# Mutating a helical minibinder against a fungal kinesin light chain

A largely helical protein surface poses a problem of mixed chemistry. On this kinesin light chain from Sordariomyceta, methionine, leucine and tyrosine side chains lie among hydroxyls, amides and charges, so a binder has to cover nonpolar surface without leaving buried polar groups unpaired. The structures and binding outcomes described here all came from computational prediction, and none was measured.

Target sequence: MKLGADYPSMLISMANLASTYRNQGRWKDAEELEVQVMETSKMKLGVDHPSTLTSMANLALTFSNQGRWKDAEELQVQVMETRKTKLGADHPDTLTSMANLASTYRNQGQCKDAKELQVQVMETSKTERERDVFNAQRARGAPASRGACGVQKTI

Starting minibinder, 79 residues: MDDDDDLDLDEMLKQIDDADEEQLIKWFDRINKKFKKKEREYYRKVRKNGDDPEKEKIFDKFLDKVAKALRKINKRFLK

This is the structural model for those sequences.
Amino acid sequence: MKLGADYPSMLISMANLASTYRNQGRWKDAEELEVQVMETSKMKLGVDHPSTLTSMANLALTFSNQGRWKDAEELQVQVMETRKTKLGADHPDTLTSMANLASTYRNQGQCKDAKELQVQVMETSKTERERDVFNAQRARGAPASRGACGVQKTI
Amino acid sequence: MDDDDDLDLDEMLKQIDDADEEQLIKWFDRINKKFKKKEREYYRKVRKNGDDPEKEKIFDKFLDKVAKALRKINKRFLK
Repeated sequence: MKLGADYPSMLISMANLASTYRNQGRWKDAEELEVQVMETSKMKLGVDHPSTLTSMANLALTFSNQGRWKDAEELQVQVMETRKTKLGADHPDTLTSMANLASTYRNQGQCKDAKELQVQVMETSKTERERDVFNAQRARGAPASRGACGVQKTI
Repeated sequence: MDDDDDLDLDEMLKQIDDADEEQLIKWFDRINKKFKKKEREYYRKVRKNGDDPEKEKIFDKFLDKVAKALRKINKRFLK
């Protein structure tokens, strides 16, 4: 019988250490751990497993902090599409994935792709607050982001 | 246990390649506990006293040893 450290516990510890590296601005060190967490999770839990998707999202965040937008995009597309399929387009995790990808597109200057995702997020999120705000502001662009495709913080 | 029980990451790193699975599991648990404890203590001190570049370097070296050990242990379990 296998005792003690199981794969989820070990992967969580490595992910926590990677998060510590990110908080210190040590992006390369975080990346090295996060790649191993992702690869281990893919092999042991499967590519569609929620833990694997989280590991991919964390690695994409690390790539974004390094300005590696294409690398972040590749992972974020996979995460978003898988979450759409498994959880549905309205699921909070799917919406978070879409917002993260939209931010990556904006940082790359892909304003049309970012806008398309932003519209999807607003229409599919369907919260009372977001729906009320969107309807009231339909004639104008979204006030939460600038239209210049500059770096803009979104949740 | 304080200094001697959990202290020797350097010794563990030398032995990880030769350790059996039971030893690796035991070491993972000890490493993880030591990591969580030292990280909590370090950031508590930073919040109270502010940053100290020399203490940060010492903490960074510790993190690097933990990372190396965890990666080696994980690699053994991938096979």

The binder met the target with its second and third helices. All mutations were in the binder, and each mutant was built from and compared with the best design at that point, called the template.

## R71M

R71M gave a stronger predicted hit than the starting design. On the third helix, arginine had rested against target L33 and Q36 and hydrogen-bonded to Q36. Methionine kept both neighbours and added target E32, while binder N74 took up a hydrogen bond to Q36. A flexible, uncharged chain may have suited the surface around L33 better. This mutant became the template.

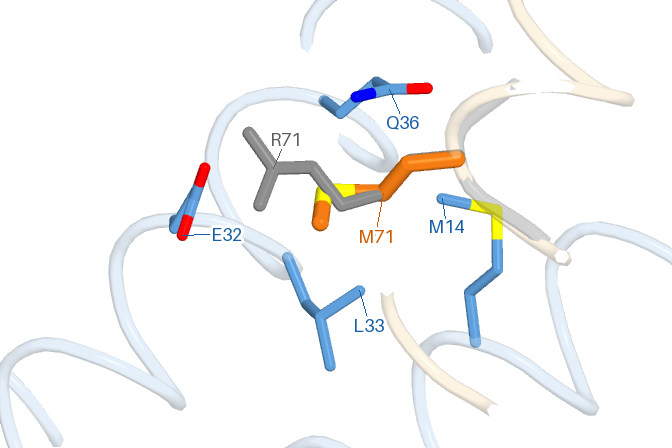
R71M beside target M14, E32, L33 and Q36, with the old side chain gray, the new one orange and target residues blue. Each close-up shows one of several predicted models, with close polar atoms joined by dashes; the description keeps to bonds found in a majority of the models.

## E39L and D64Q

The E39L and D64Q mutant was predicted to bind far more loosely than the template. E39, on the second helix, had hydrogen-bonded to target T20, while D64, on the third, had a hydrogen bond to target Y21 and a salt bridge to R26. The mutant could not be placed reliably on the target, and neither change could be singled out.

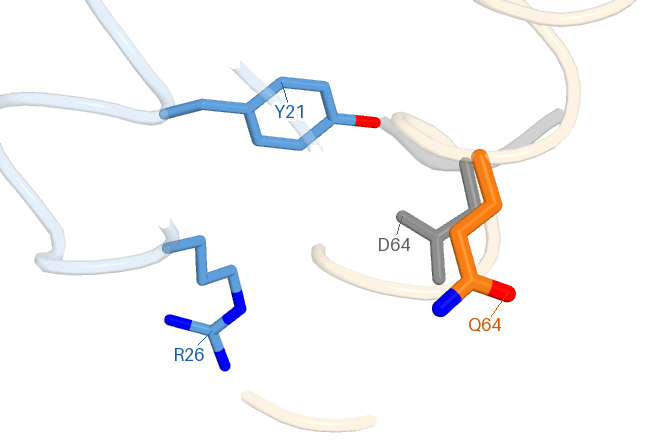
D64Q with target Y21 and R26.

## E39V

According to the prediction, E39V alone made the binder much worse at holding the target. Valine lost the hydrogen bond to target T20 and found no lasting contact, and binder F77 left target L3. Short, branched and poorly suited to helices, valine probably could not span the gap.

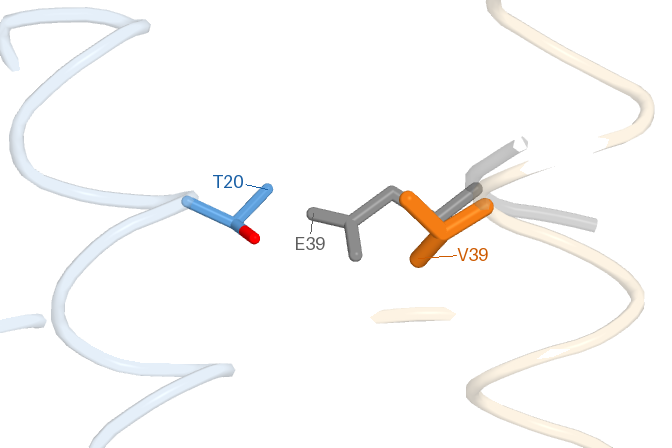
E39V with target T20.

## F35L and M71R

With F35L and M71R in place, the modelled binder appeared to underperform the template. On the second helix, leucine kept target L17 but lost the phenyl ring's contact with N16. Restoring arginine gave up target E32 and the bond from binder N74 to Q36, so the reversion alone might account for the decline.

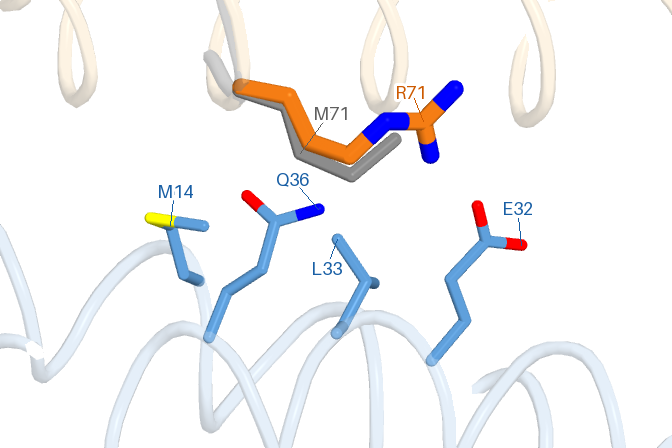
M71R with target M14, E32, L33 and Q36.

## L63H and K75D

The predicted outcome for L63H with K75D was a loss. Histidine kept the leucine's neighbours, target L17, T20 and Y21, but not its backbone hydrogen bond to Y21. Binder F35, E39 and D60 also lost their links to target N16, T20 and R26, respectively. Position 75 only grazed target Q36 in either form, making the polar ring at 63 the likelier cause.

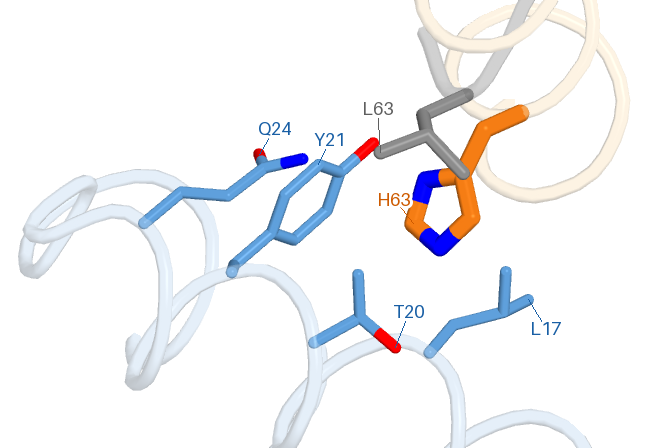
L63H with target L17, T20, Y21 and Q24.

## K75N and F77M

K75N with F77M gave a predicted hit comparable to the template. Position 75 remained marginal. Near the end of the third helix, methionine covered target Y7 and M10 as phenylalanine had, losing L3 but making a backbone hydrogen bond to Y7. An aromatic ring seemed dispensable here.

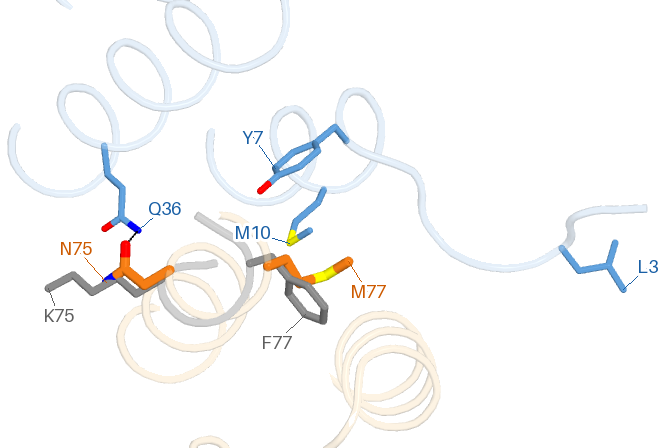
F77M and K75N with target L3, Y7, M10 and Q36.

## F35A and M71S

The F35A and M71S mutant was computed to be a looser binder than the template. Alanine no longer reached target N16 or L17, and serine exchanged the methionine's packing for a hydrogen bond to target Q36. Binder L63, V66 and N74 also shed contacts, suggesting that shrinking both side chains slackened the wider interface.

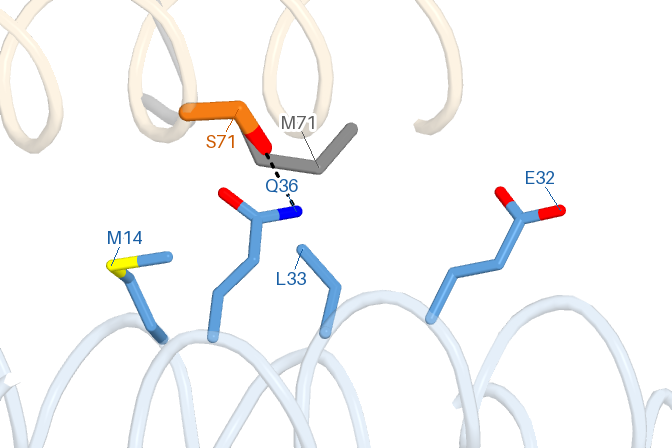
M71S with target M14, E32, L33 and Q36.

## D64E and M71L

By the prediction, D64E with M71L left the binder worse at holding the target. Glutamate preserved the salt bridge to target R26 and avoided the like charge of D29, but lost the hydrogen bond to Y21. Leucine kept the methionine's partners, although binder A67 parted from target L33. The shorter aspartate may have fitted Y21 better, but its effect was not isolated.

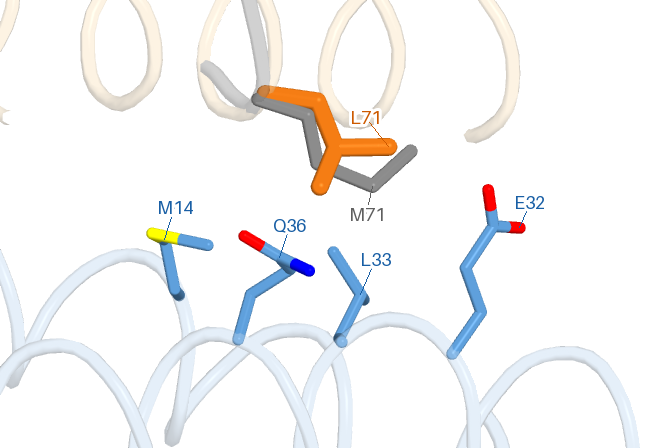
M71L with target M14, E32, L33 and Q36.

## L63A and N74M

Carrying L63A and N74M, the modelled binder fell far short of the template. Alanine retained only the backbone bond to target Y21, and binder F35 and V66 lost target N16 and L17, respectively. Further along the third helix, methionine replaced the asparagine's hydrogen bonds to target Y7, Q36 and T40 with packing against M10, L11, M14 and T40. The space vacated at 63 was a plausible cause.

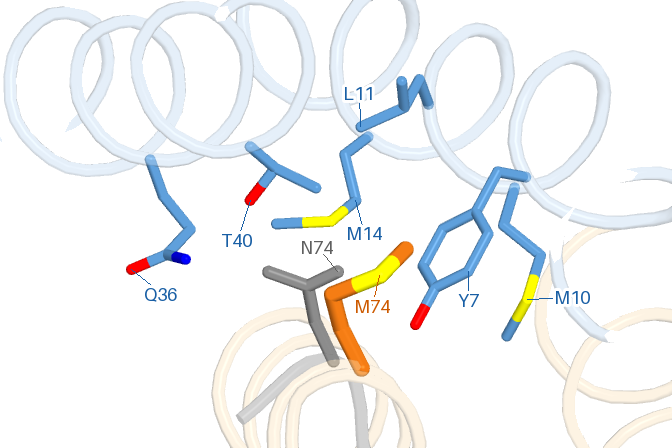
N74M with target Y7, M10, L11, M14, Q36 and T40.

## I25K and F59Y

For I25K with F59Y, the predicted outcome was a wash. Lysine gave up the isoleucine's contact with target L3 and merely brushed D6, while either ring at 59 only skimmed target T20 and Q24. Binder L63 slipped off T20 without evident cost. Both mutated positions appeared peripheral in this template.

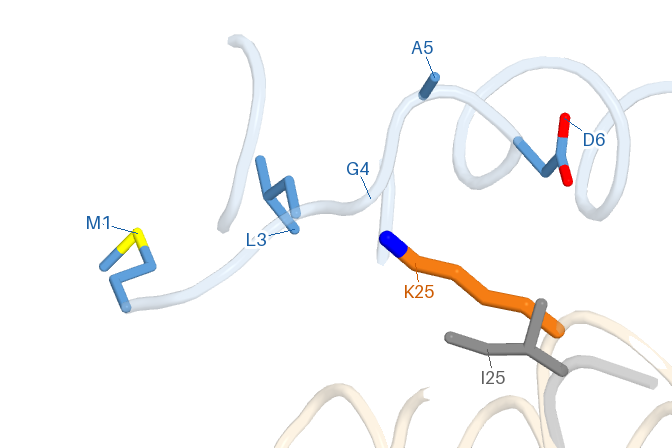
I25K with target M1, L3, G4, A5 and D6.

## A67P and M71H

A67P with M71H gave a far weaker predicted hit, with no dependable bound arrangement. A67 had nestled against target Y21 and L33, one turn from M71. Proline lacks the amide hydrogen that a helix needs and may have distorted the third helix, though histidine could also have contributed.

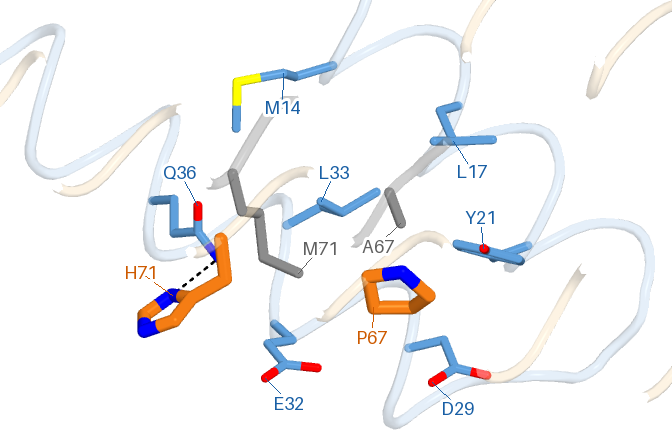
A67P and M71H with target M14, L17, Y21, D29, E32, L33 and Q36.

## F28L and N74A

The F28L and N74A mutant was predicted to be on par with the template. On the second helix, leucine kept target M10 and traded S13 for D6. Alanine still touched target M10, M14 and Q36, while binder M71 lost target E32. The asparagine's hydrogen bonds all disappeared, which suggested that they had added little net stability.

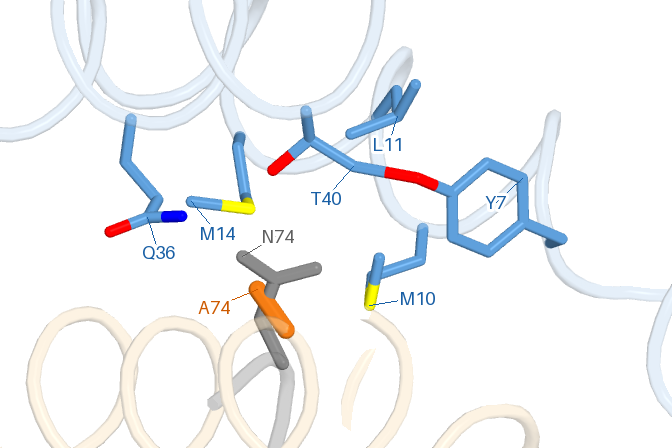
N74A with target Y7, M10, L11, M14, Q36 and T40.

## E21R and L70M

According to the prediction, E21R with L70M made the binder better at holding the target. Position 21, on the second helix, shifted from the fringe of target M1 and L3 to that of Y7. Methionine at 70 lay against target M14 as leucine had, and binder F77 lost target L3. These contacts did not explain the gain. Both mutations entered the template.

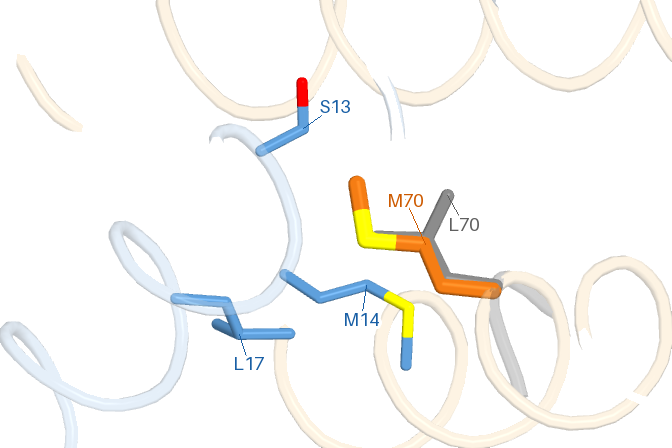
L70M with target S13, M14 and L17.

## L63N

With L63N alone, the modelled binder appeared weaker than the new template. Asparagine kept target L17 and the backbone bond to Y21 but no longer packed against T20 or Y21. The second helix gained hydrogen bonds to target S9 while losing its bond to T20 and its contact with N16. A polar amide was probably a poor substitute for leucine's nonpolar bulk.

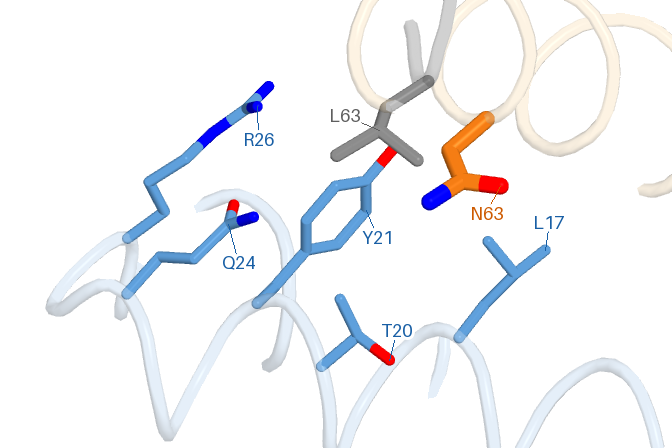
L63N with target L17, T20, Y21, Q24 and R26.

## Y43F and L63V

The computed outcome for Y43F with L63V was a loss. Phenylalanine gave up the tyrosine's slight contact with target T20 and Q24. Valine touched only target Y21, without the backbone bond, and binder A67 moved from target L33 to L17. Valine seemed too short to fill the leucine's place.

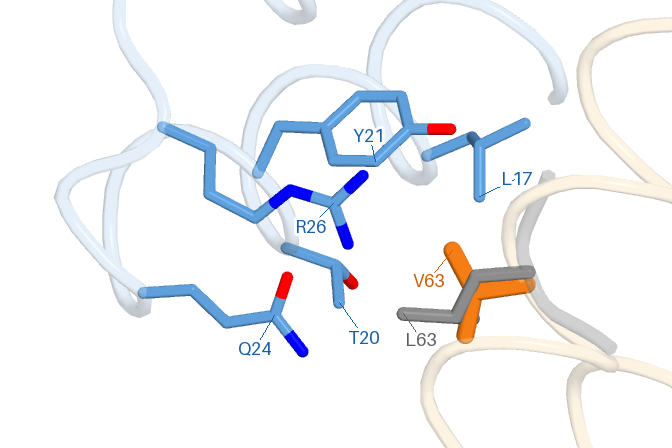
L63V with target L17, T20, Y21, Q24 and R26.

## M71Y and L78N

M71Y with L78N gave a weaker predicted hit than the template. Tyrosine kept target Q36 but lost E32 and L33, and at the end of the third helix asparagine hydrogen-bonded to target T40 where leucine had packed. Either loss of nonpolar contact could have outweighed the new bond.

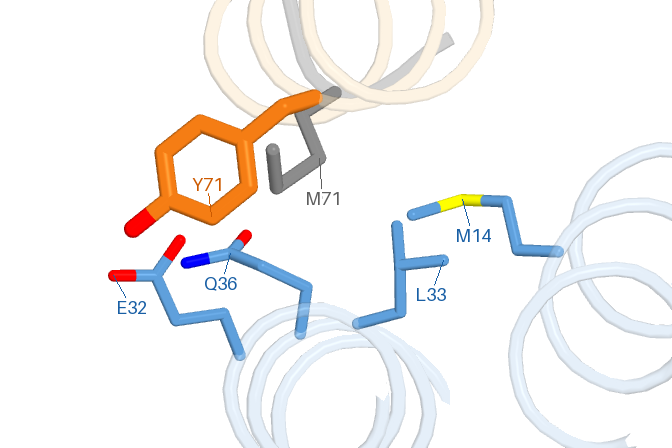
M71Y with target M14, E32, L33 and Q36.

## F35W and V66F

The F35W and V66F mutant was expected to bind far more loosely than the template. Tryptophan kept target L17 and T20 but lost N16. Phenylalanine scarcely reached L17, which valine had lain against, although binder M70 now met it. Enlarging side chains on both helices probably crowded this shared patch.

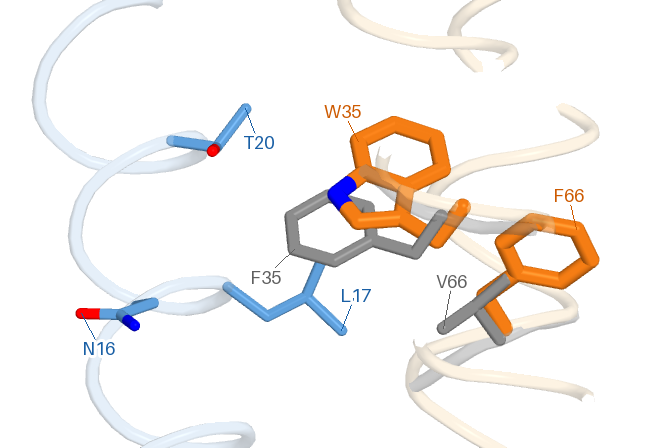
F35W and V66F with target N16, L17 and T20.

## F35L and M71S

By the prediction, F35L with M71S left the binder no better or worse at holding the target. Leucine kept only target L17, serine replaced the methionine's packing with a hydrogen bond to target Q36, and binder L78 gained target M43. The contrast with F35A and M71S hinted that covering L17 mattered, although the templates differed.

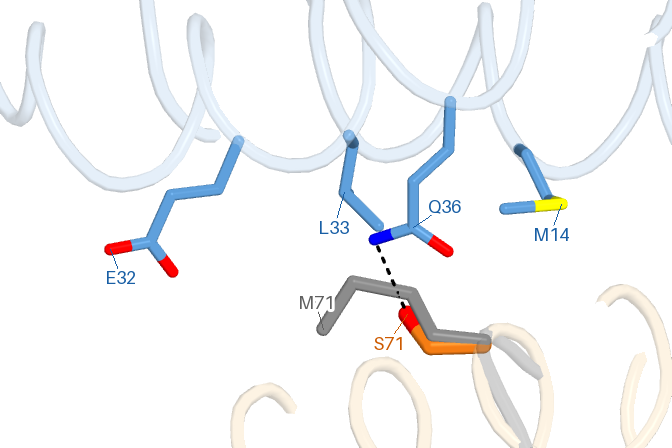
M71S with target M14, E32, L33 and Q36.

## E39R and N74L

With E39R and N74L in place, the modelled binder appeared to outbind the template. Arginine lay against target T20 without the glutamate's hydrogen bond. Leucine gave up the asparagine's bond to target T40 but packed among Y7, M10, M14 and T40, a largely nonpolar site that plausibly suited it. Binder Y43 and E56 gained hydrogen bonds to target Q24, and F59 settled against T20, while M71 lost target E32. Neither mutation could be credited alone, and both were kept.

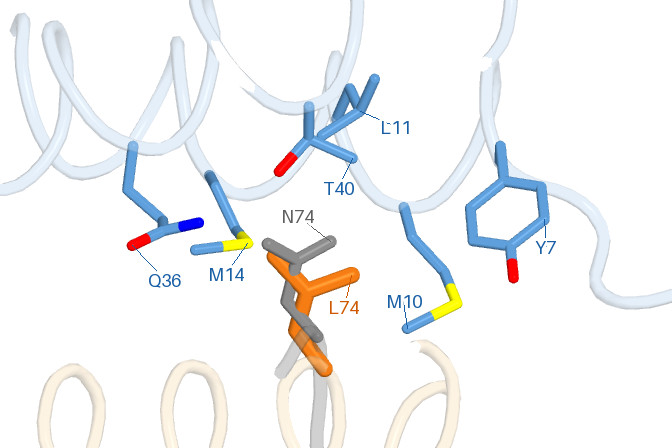
N74L with target Y7, M10, L11, M14, Q36 and T40.

## The resulting design

The best design carried E21R, E39R, L70M, R71M and N74L. It was predicted to bind far better than the starting design, through a confidently modelled interface.

Final sequence: MDDDDDLDLDEMLKQIDDADREQLIKWFDRINKKFKKKRREYYRKVRKNGDDPEKEKIFDKFLDKVAKAMMKILKRFLK

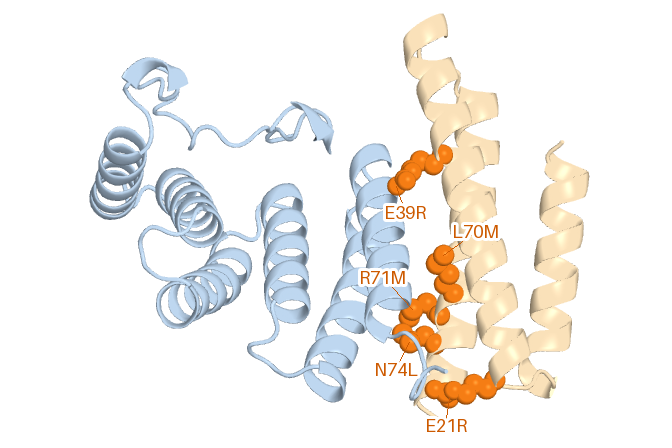
The final complex, with the target pale blue, the binder pale orange and side chains that differ from the start as orange spheres.

## What this target wants from a binder

The predictions favored nonpolar cover over target M10, M14, L17 and L33, supplied by binder F28, F35, L63, V66, A67, M70, M71, L74 and F77. Leucine at 63 looked especially important, since every mutant that replaced it fared worse. Methionine was preferred to arginine at 71, although serine was tolerated in one pairing. Leucine at 28 or 35 and methionine at 77 were also tolerated in particular combinations.

At the polar edge, the favored design paired binder D60 and D64 with target R26, D64 with Y21, and Y43, E56 and D60 with Q24, while N32 bonded to target S13. Position 39 seemed to need a long, polar-tipped side chain that reached target T20, whether or not it formed a hydrogen bond.

The predictions argued against valine at 39 and smaller or polar residues at 63. With less certainty, because these came from paired mutations, they also disfavored alanine at 35, proline at 67, and larger rings at both 35 and 66.